The target is an F5/8 type C domain-containing protein from Actinomycetes, possibly just one domain of it. Its site combines hydrophobic side chains on several strands with surrounding loops and the N-terminal tail.

Target sequence: MAGGTLPNQATLSNAQTGNGVSTNVADRGGVTERPALLKITTTVGATPTCTYAIEGSADGTSWFPVAYADSATPETVSVATFQLTTATTTYKILRPDQPWRFVRLAYSANTNVTNSADVTIF

The binder is a 66-residue minibinder with a leading loop and two helices.

Starting sequence: DNYDHSFYGGMSLRRLRMMRRSIRNFLRMAEEFEADSKEERREKKELLRVVRRYLRAVERRIEALQ

Modelled complex:
């Protein structure tokens, strides 16, 4: 659950269940070259799993994978989907030099995971 | 590894310095932000720890290229 709002934070999901795209889209505005930090907080029921794609768009209609790194190993880049299977808070660092003004999450194969997520834009 | 797999691969020194400035500015601004509840203070503390780790990684890359 996202708490109080720091400057430059945009909410993607607030306790969202099921599959689909995040209920909100983060608008990076004219600062698409600046880095961003994705935060996902999960709560879980039985045998939980959910697959995530971080997606970016220049126009809000065509969406493409966003390059990111795990905050614990920020030297490694990925565009792949990833899975979360526990109640935890996960951080991903989004690569700044991609042309995507808009960022969202896509949730698939969601079994008993409730997602809250936001993006901090530096 | 004969090529740069890092998140920062291909980024110019100028771009890295812009990133460093942006992250430092965020940290300064966030330190002035007062969280409204105990839970919000904990979440802020965790977020800033992650952001400071990110800043250190950017700074290390800048040092390597200078």
């Amino acid at each position: 659950m996202a708490g109080g709002t720091l400057p430059n934070q945009a909410t993607l999901s607030n306790a969202q269940t099921g599959n689909g795209v995040s209920t909100n889209v983060a608008d990076r505005g004219g600062v698409t070259e600046r880095p961003a930090l994705l935060k996902i907080t999960t709560t879980v029921g039985a045998t939980p799993t959910c697959t995530y794609a971080i997606e970016g768009s220049a126009d809000g209609t065509s969406w493409f994978p966003v390059a990111y790194a795990d905050s614990a190993t920020p030297e490694t880049v990925s565009v792949a989907t990833f899975q979360l299977t526990t109640a935890t808070t996960t951080y991903k660092i989004l690569r700044p030099d991609q042309p995507w003004r808009f960022v969202r999450l896509a949730y698939s194969a969601n079994t008993n995971v409730t997602n809250s997520a936001d993006v901090t834009i530096f | 590894d004969n090529y740069d797999h890092s998140f920062y691969g291909g980024m110019s020194l100028r771009r890295l310095r812009m990133m460093r400035r942006s992250i430092r500015n965020f940290l300064r601004m966030a330190e002035e932000f007062e969280a409204d509840s105990k839970e919000e203070r904990r979440e802020k503390k965790e977020l800033l720890r992650v952001v400071r780790r990110y800043l250190r990684a950017v700074e290390r890359r800048i040092e390597a290229l200078q």

At the start, the binder's leading loop lies against target E75, V77 and R95. Helix 1 crosses target P35 and F122, while helix 2 covers target L37, Y91 and I93. All structures and effects described here come from computation, not from experiment. Each variant is made from, and compared with, the best design so far, called the template.

The first variant, E40Q+L47V, comes out behind in the prediction. In helix 2, binder Q40 keeps the contact with target G3, adds a hydrogen bond to its backbone and reaches target G4. Binder L47 grazes target L6, Q9, L37, Y91 and T120, whereas the shorter valine rests on L6 alone. These contacts do not readily explain the loss, and neither edit can be singled out.

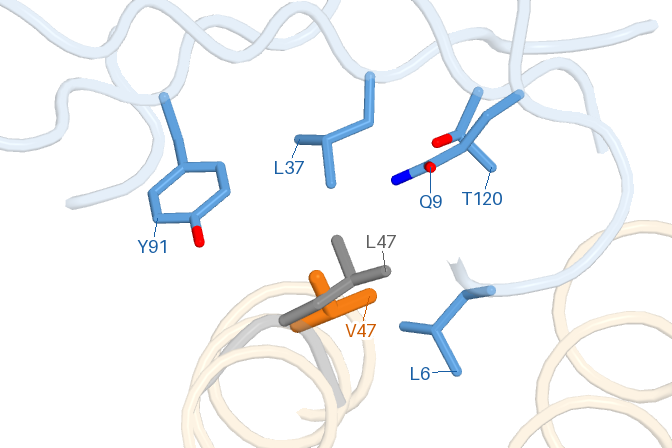
Binder edit L47V beside target L6, Q9, L37, Y91 and T120, with the old side chain gray, the new one orange and target residues blue. Only one of the repeated predictions is pictured each time, with dashes for its possible hydrogen bonds; a bond that most other predictions lack is treated as absent in the text.

V50W brings a large predicted loss. Binder V50, in helix 2, sits against target L37 and Y91, and with tryptophan there the binder can no longer be placed reliably. The likely reason is that a space suited to valine cannot hold a rigid double ring.

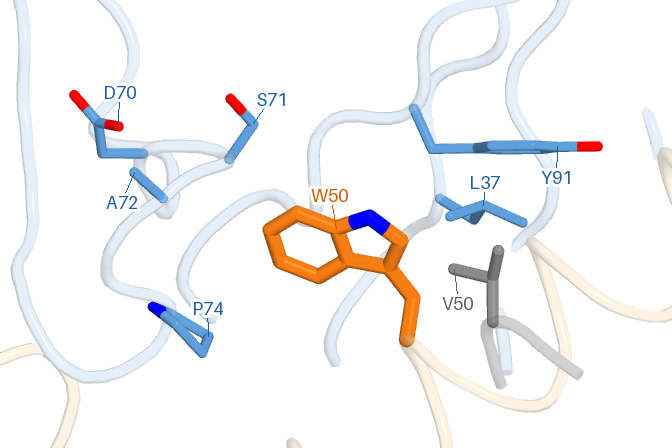
Binder edit V50W with target L37, D70, S71, A72, P74 and Y91.

M11D is predicted to be very harmful. In the leading loop, binder M11 lies on target R95 and P96, but aspartate finds no lasting partner. The binder shifts, and its F7 loses target Y68 and A69 along with a backbone hydrogen bond to target E75. A short, charged side chain probably cannot replace methionine's nonpolar reach.

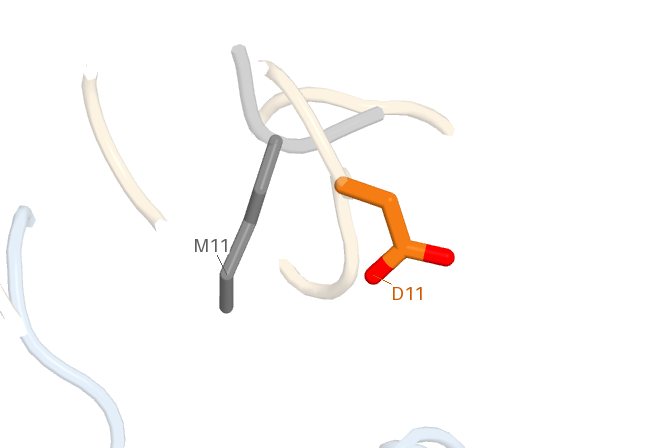
Binder edit M11D, with the old binder laid onto the new pose and no target residue near enough to draw.

For M11E, the predicted effect is negative. Glutamate is closer to methionine in length, yet it too gives up target R95 and P96, and it puts a negative charge near target D97. Binder F7 loses the same contacts as before. Together, the two acidic variants suggest that nonpolar packing matters here, even with an arginine nearby.

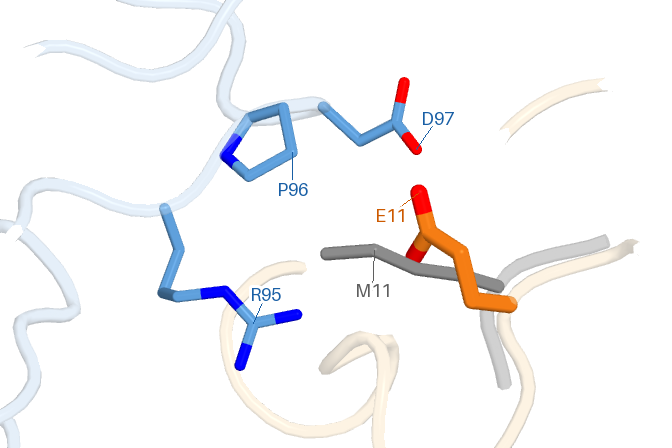
Binder edit M11E near target R95, P96 and D97.

F7D+F26M falls far behind in the prediction, leaving no dependable model of the complex. Binder F7 nestles among target Y68, A69, E75, V77, I93, L94 and R95, while binder F26, in helix 1, covers target T120 and F122. Burying aspartate in a largely nonpolar pocket beside a glutamate is plausibly costly, though F26M may contribute.

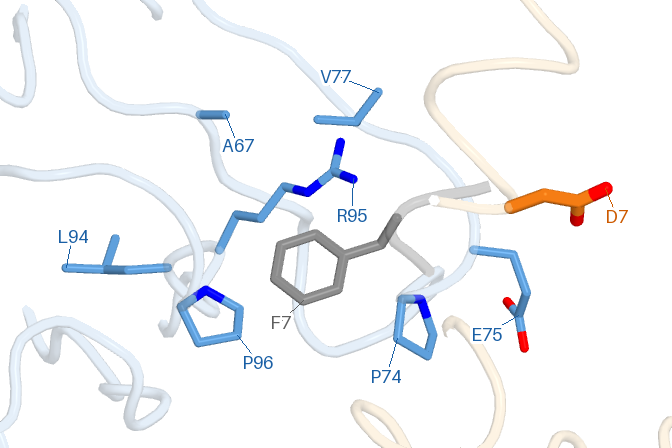
Binder edit F7D, laid onto the earlier design's pose, with target A67, P74, E75, V77, L94, R95 and P96.

G9A+F33Q is predicted to be harmless but no help, so the template stays. Binder position 9 hydrogen-bonds to target R95 through its backbone, which alanine can also do. Between the helices, binder F33 leans on target T5 and L6, and glutamine replaces this with a hydrogen bond to the T5 backbone, perhaps an even trade.

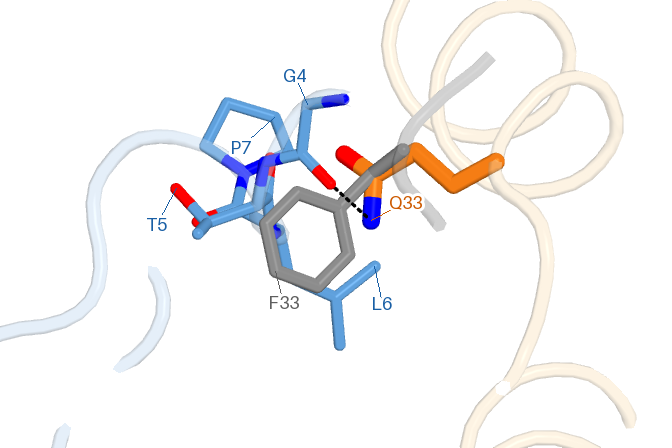
Binder edit F33Q beside target G4, T5, L6 and P7.

Y54F leaves the prediction essentially unchanged and is not kept. This helix 2 edit removes only a hydroxyl, and the ring still meets target P35, I93 and F122. Elsewhere, a salt bridge from binder R60 to target E75 disappears as one forms from binder R15 to target D97. The hydroxyl seems dispensable in this arrangement.

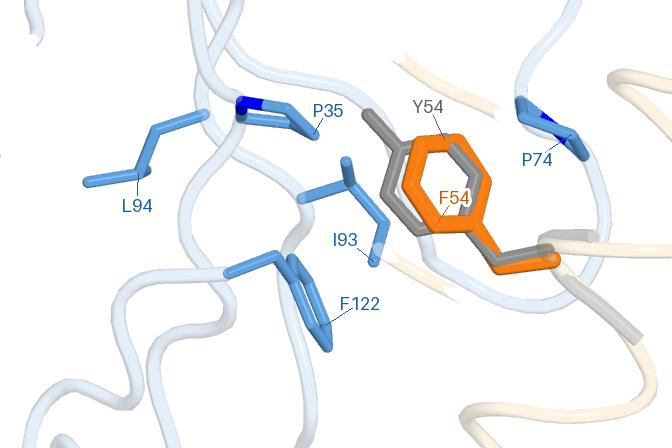
Binder edit Y54F with target P35, P74, I93, L94 and F122.

Y8F is neutral in the prediction and is also set aside. With either ring, this residue of the binder's leading loop only brushes target P74, so the hydroxyl presumably has little to offer the interface.

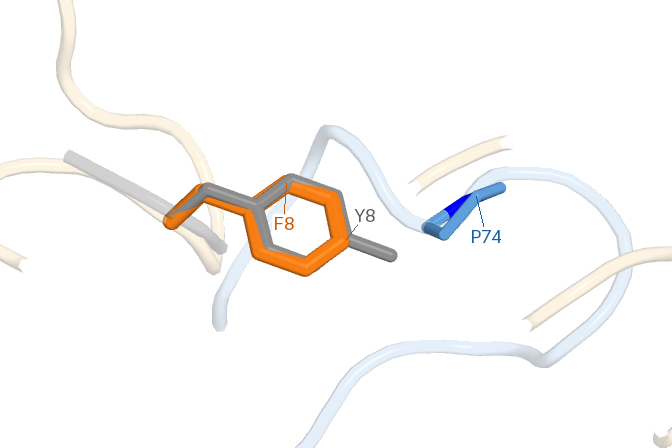
Binder edit Y8F next to target P74.

F7M+I23L gives a predicted gain and becomes the template. Binder M7 retains most of the phenylalanine's neighbours, apart from target L94, and its backbone hydrogen bond switches from target E75 to R95. In helix 1, binder L23 keeps target F122 and adds P35. Binder S6 and Y8 also gain hydrogen bonds, to target R95 and P74 respectively. Flexible methionine may let the loop settle, or leucine may fit its patch better; the two effects cannot be separated.

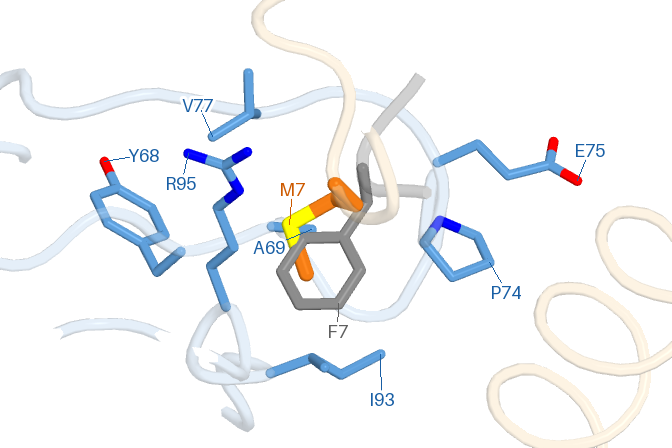
Binder edit F7M among target Y68, A69, P74, E75, V77, I93 and R95.

With V51L, the design is predicted to bind more tightly, and the edit is carried forward. Local contacts do not explain this, since binder V51 in helix 2 rests on target F122, whereas leucine only skims target L37. However, the whole binder shifts. Its M7 recovers the backbone hydrogen bond with target E75, its M11 returns to target R95, and its M19 reaches target I93. The benefit probably comes from this reseating.

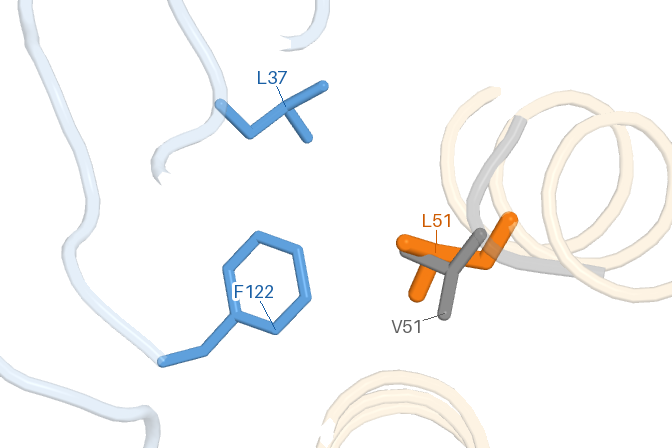
Binder edit V51L with target L37 and F122.

Y54F, made on this new template, comes out level in the prediction and is not adopted. Binder Y54 now lies among target L37, A69, D70, S71, P74 and I93, hydrogen-bonding to the backbones of A69, S71 and I93. Phenylalanine loses those bonds but keeps the packing. The ring may do most of the work, although new hydrogen bonds to the target's tail could be compensating.

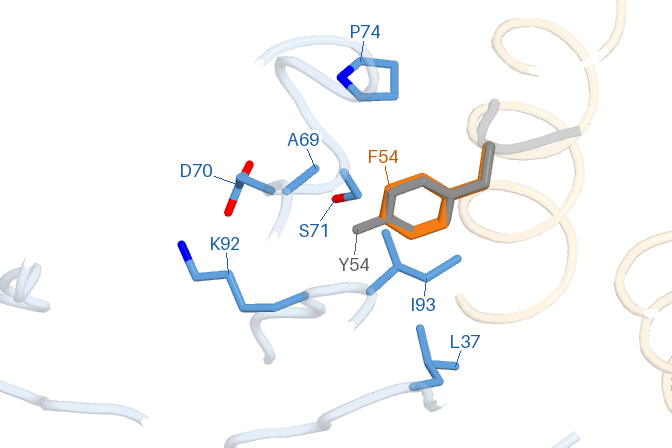
Binder edit Y54F among target L37, A69, D70, S71, P74, K92 and I93.

The predicted effect of G9Q+L23V is strongly negative. Binder Q9 preserves the backbone hydrogen bond to target R95, and binder V23 still touches target F122. The lost contacts lie elsewhere: binder M11, R15 and M19 let go of target R95, D97 and I93, respectively. A bulkier residue may strain the loop, or beta-branched valine may suit the helix poorly.

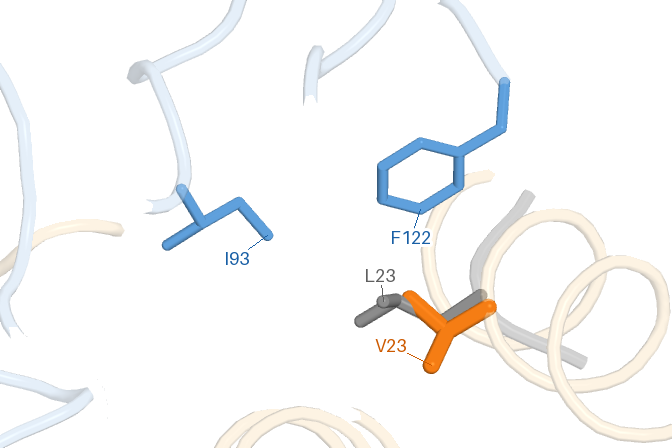
Binder edit L23V beside target I93 and F122.

H5F+F26M is predicted to bind much more weakly. Binder position 5, in the leading loop, hardly reaches target V77 with either side chain. Binder F26 spans target P7, L37, T120 and F122, while methionine trades P7 and L37 for target L6. Losing the broad ring is a plausible cause, consistent with the earlier F26M variant, but that edit is never tested alone.

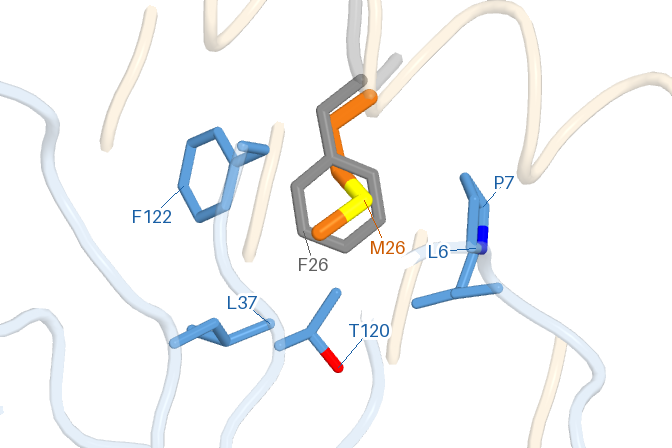
Binder edit F26M with target L6, P7, L37, T120 and F122.

A57I produces a large predicted loss. Binder A57, in helix 2, fits against target P74 and E75, and the isoleucine variant has no trustworthy placement. The helix probably passes too close to this target loop to allow a larger, branched side chain.

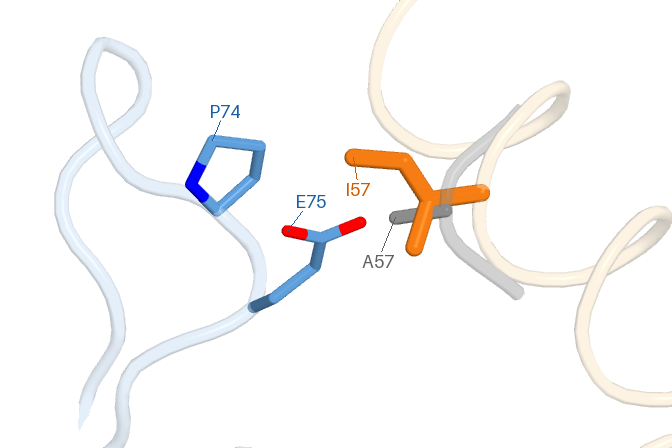
Binder edit A57I next to target P74 and E75.

S6H comes out ahead in the prediction and joins the template. Binder S6 makes only glancing contact with target E75 and V77, whereas the histidine ring lies against E75. Alongside it, binder H5 gains a backbone-to-backbone hydrogen bond with target V77, and binder M7 regains target Y68. The larger side chain seems to seat the leading loop better, although binder Y8 slips off target E75 and binder R15 off target D97.

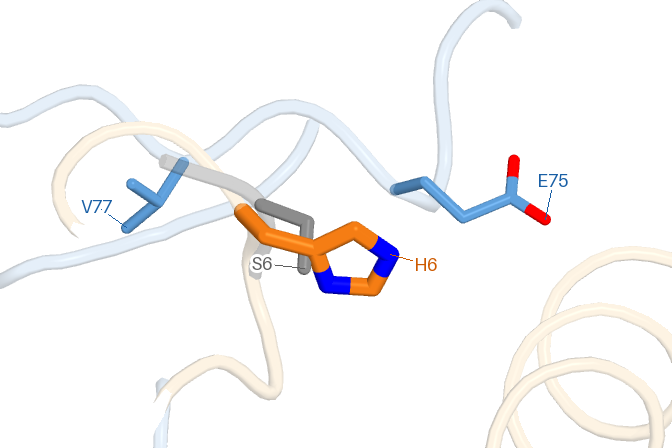
Binder edit S6H beside target E75 and V77.

F33L+L47Q is predicted to be very harmful. Binder F33 contacts target M1, G4 and L6, and leucine no longer reaches M1. Binder Q47 still meets target Y91, but brings a polar amide where leucine was nonpolar. Binder M11, M19 and F26 also lose target R95, I93 and L37, respectively. The earlier tolerance of F33Q casts some suspicion on L47Q, though the template was different then.

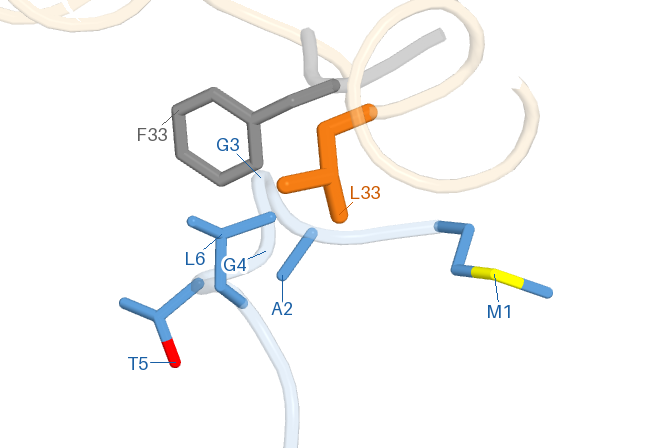
Binder edit F33L along target M1, A2, G3, G4, T5 and L6.

Y54M lands far behind in the prediction. Of the tyrosine's partners, methionine keeps only target I93 and picks up target F122, abandoning target L37 and the contacts from A69 to P74. Binder M7 and G9 also lose their hydrogen bonds to target R95. Since phenylalanine is tolerated here, the aromatic ring appears to be the important feature.

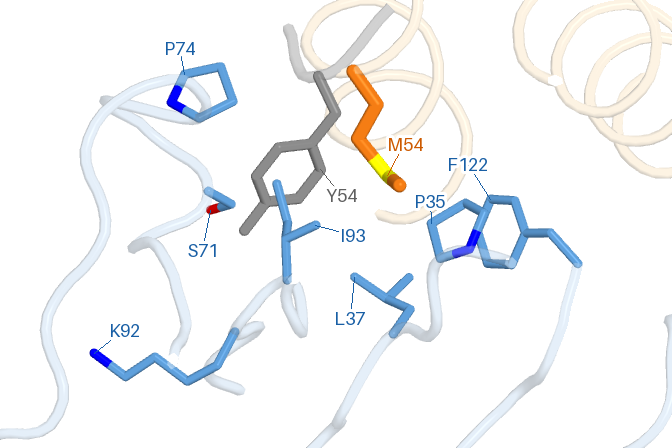
Binder edit Y54M with target P35, L37, S71, P74, K92, I93 and F122.

R15N+F33V carries a large predicted loss. Binder R15, in helix 1, sits at the fringe of target E33 and D97, and asparagine removes a positive charge near these acids. Binder V33 touches target G3 in place of M1, G4 and L6, and binder M11, M19 and M29 lose contacts too. Reduced charge attraction, poorer coverage of the tail, or both could be responsible.

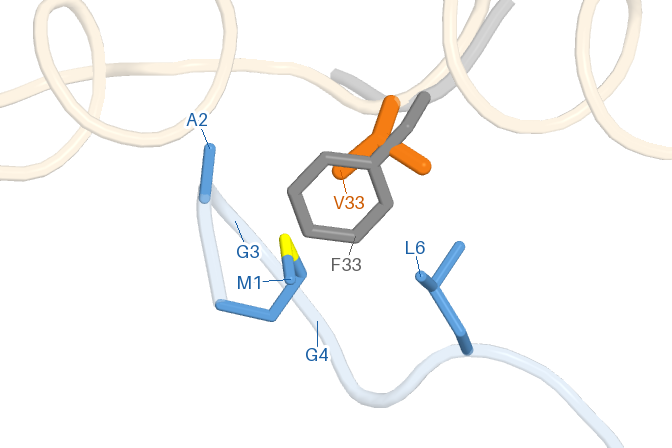
Binder edit F33V near target M1, A2, G3, G4 and L6.

The best design overall carries S6H+F7M+I23L+V51L. It comes out far ahead of the start in the prediction, with a confidently modelled interface.

Final sequence: DNYDHHMYGGMSLRRLRMMRRSLRNFLRMAEEFEADSKEERREKKELLRVLRRYLRAVERRIEALQ

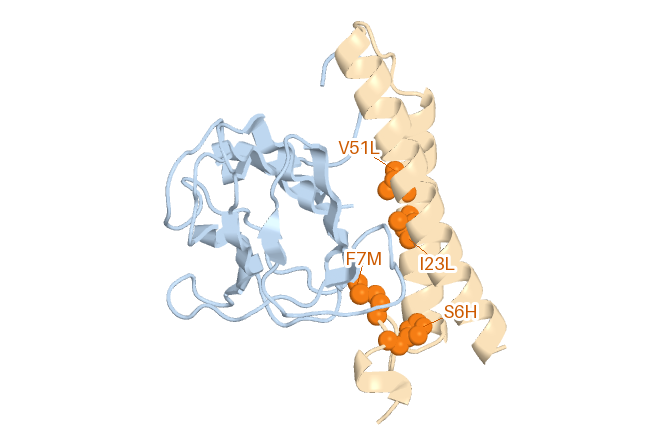
The whole final complex, with the target pale blue, the binder pale orange and side chains that differ from the start as orange spheres.

Against this target, the predictions favor a leading loop that combines packing with backbone hydrogen bonds to target E75, V77 and R95. Histidine suits binder position 6, a sizeable nonpolar residue at 7 fills the pocket by target Y68 and I93, and methionine at 11 covers target R95 and P96. Along the binder's helices, they favor an aromatic ring at 54, with or without its hydroxyl, leucine at 51, and compact side chains at 50 and 57. Paired edits give less certain support for leucine at binder positions 23 and 47, phenylalanine at 26 and, in the later templates, phenylalanine at 33.

The predictions argue against acidic residues at binder position 11 and probably 7, added bulk at 50 or 57, and loss of the ring at 54. They also favor judging an edit across the whole interface, because a side chain that hardly contacts the target can still change how the rest of the binder sits.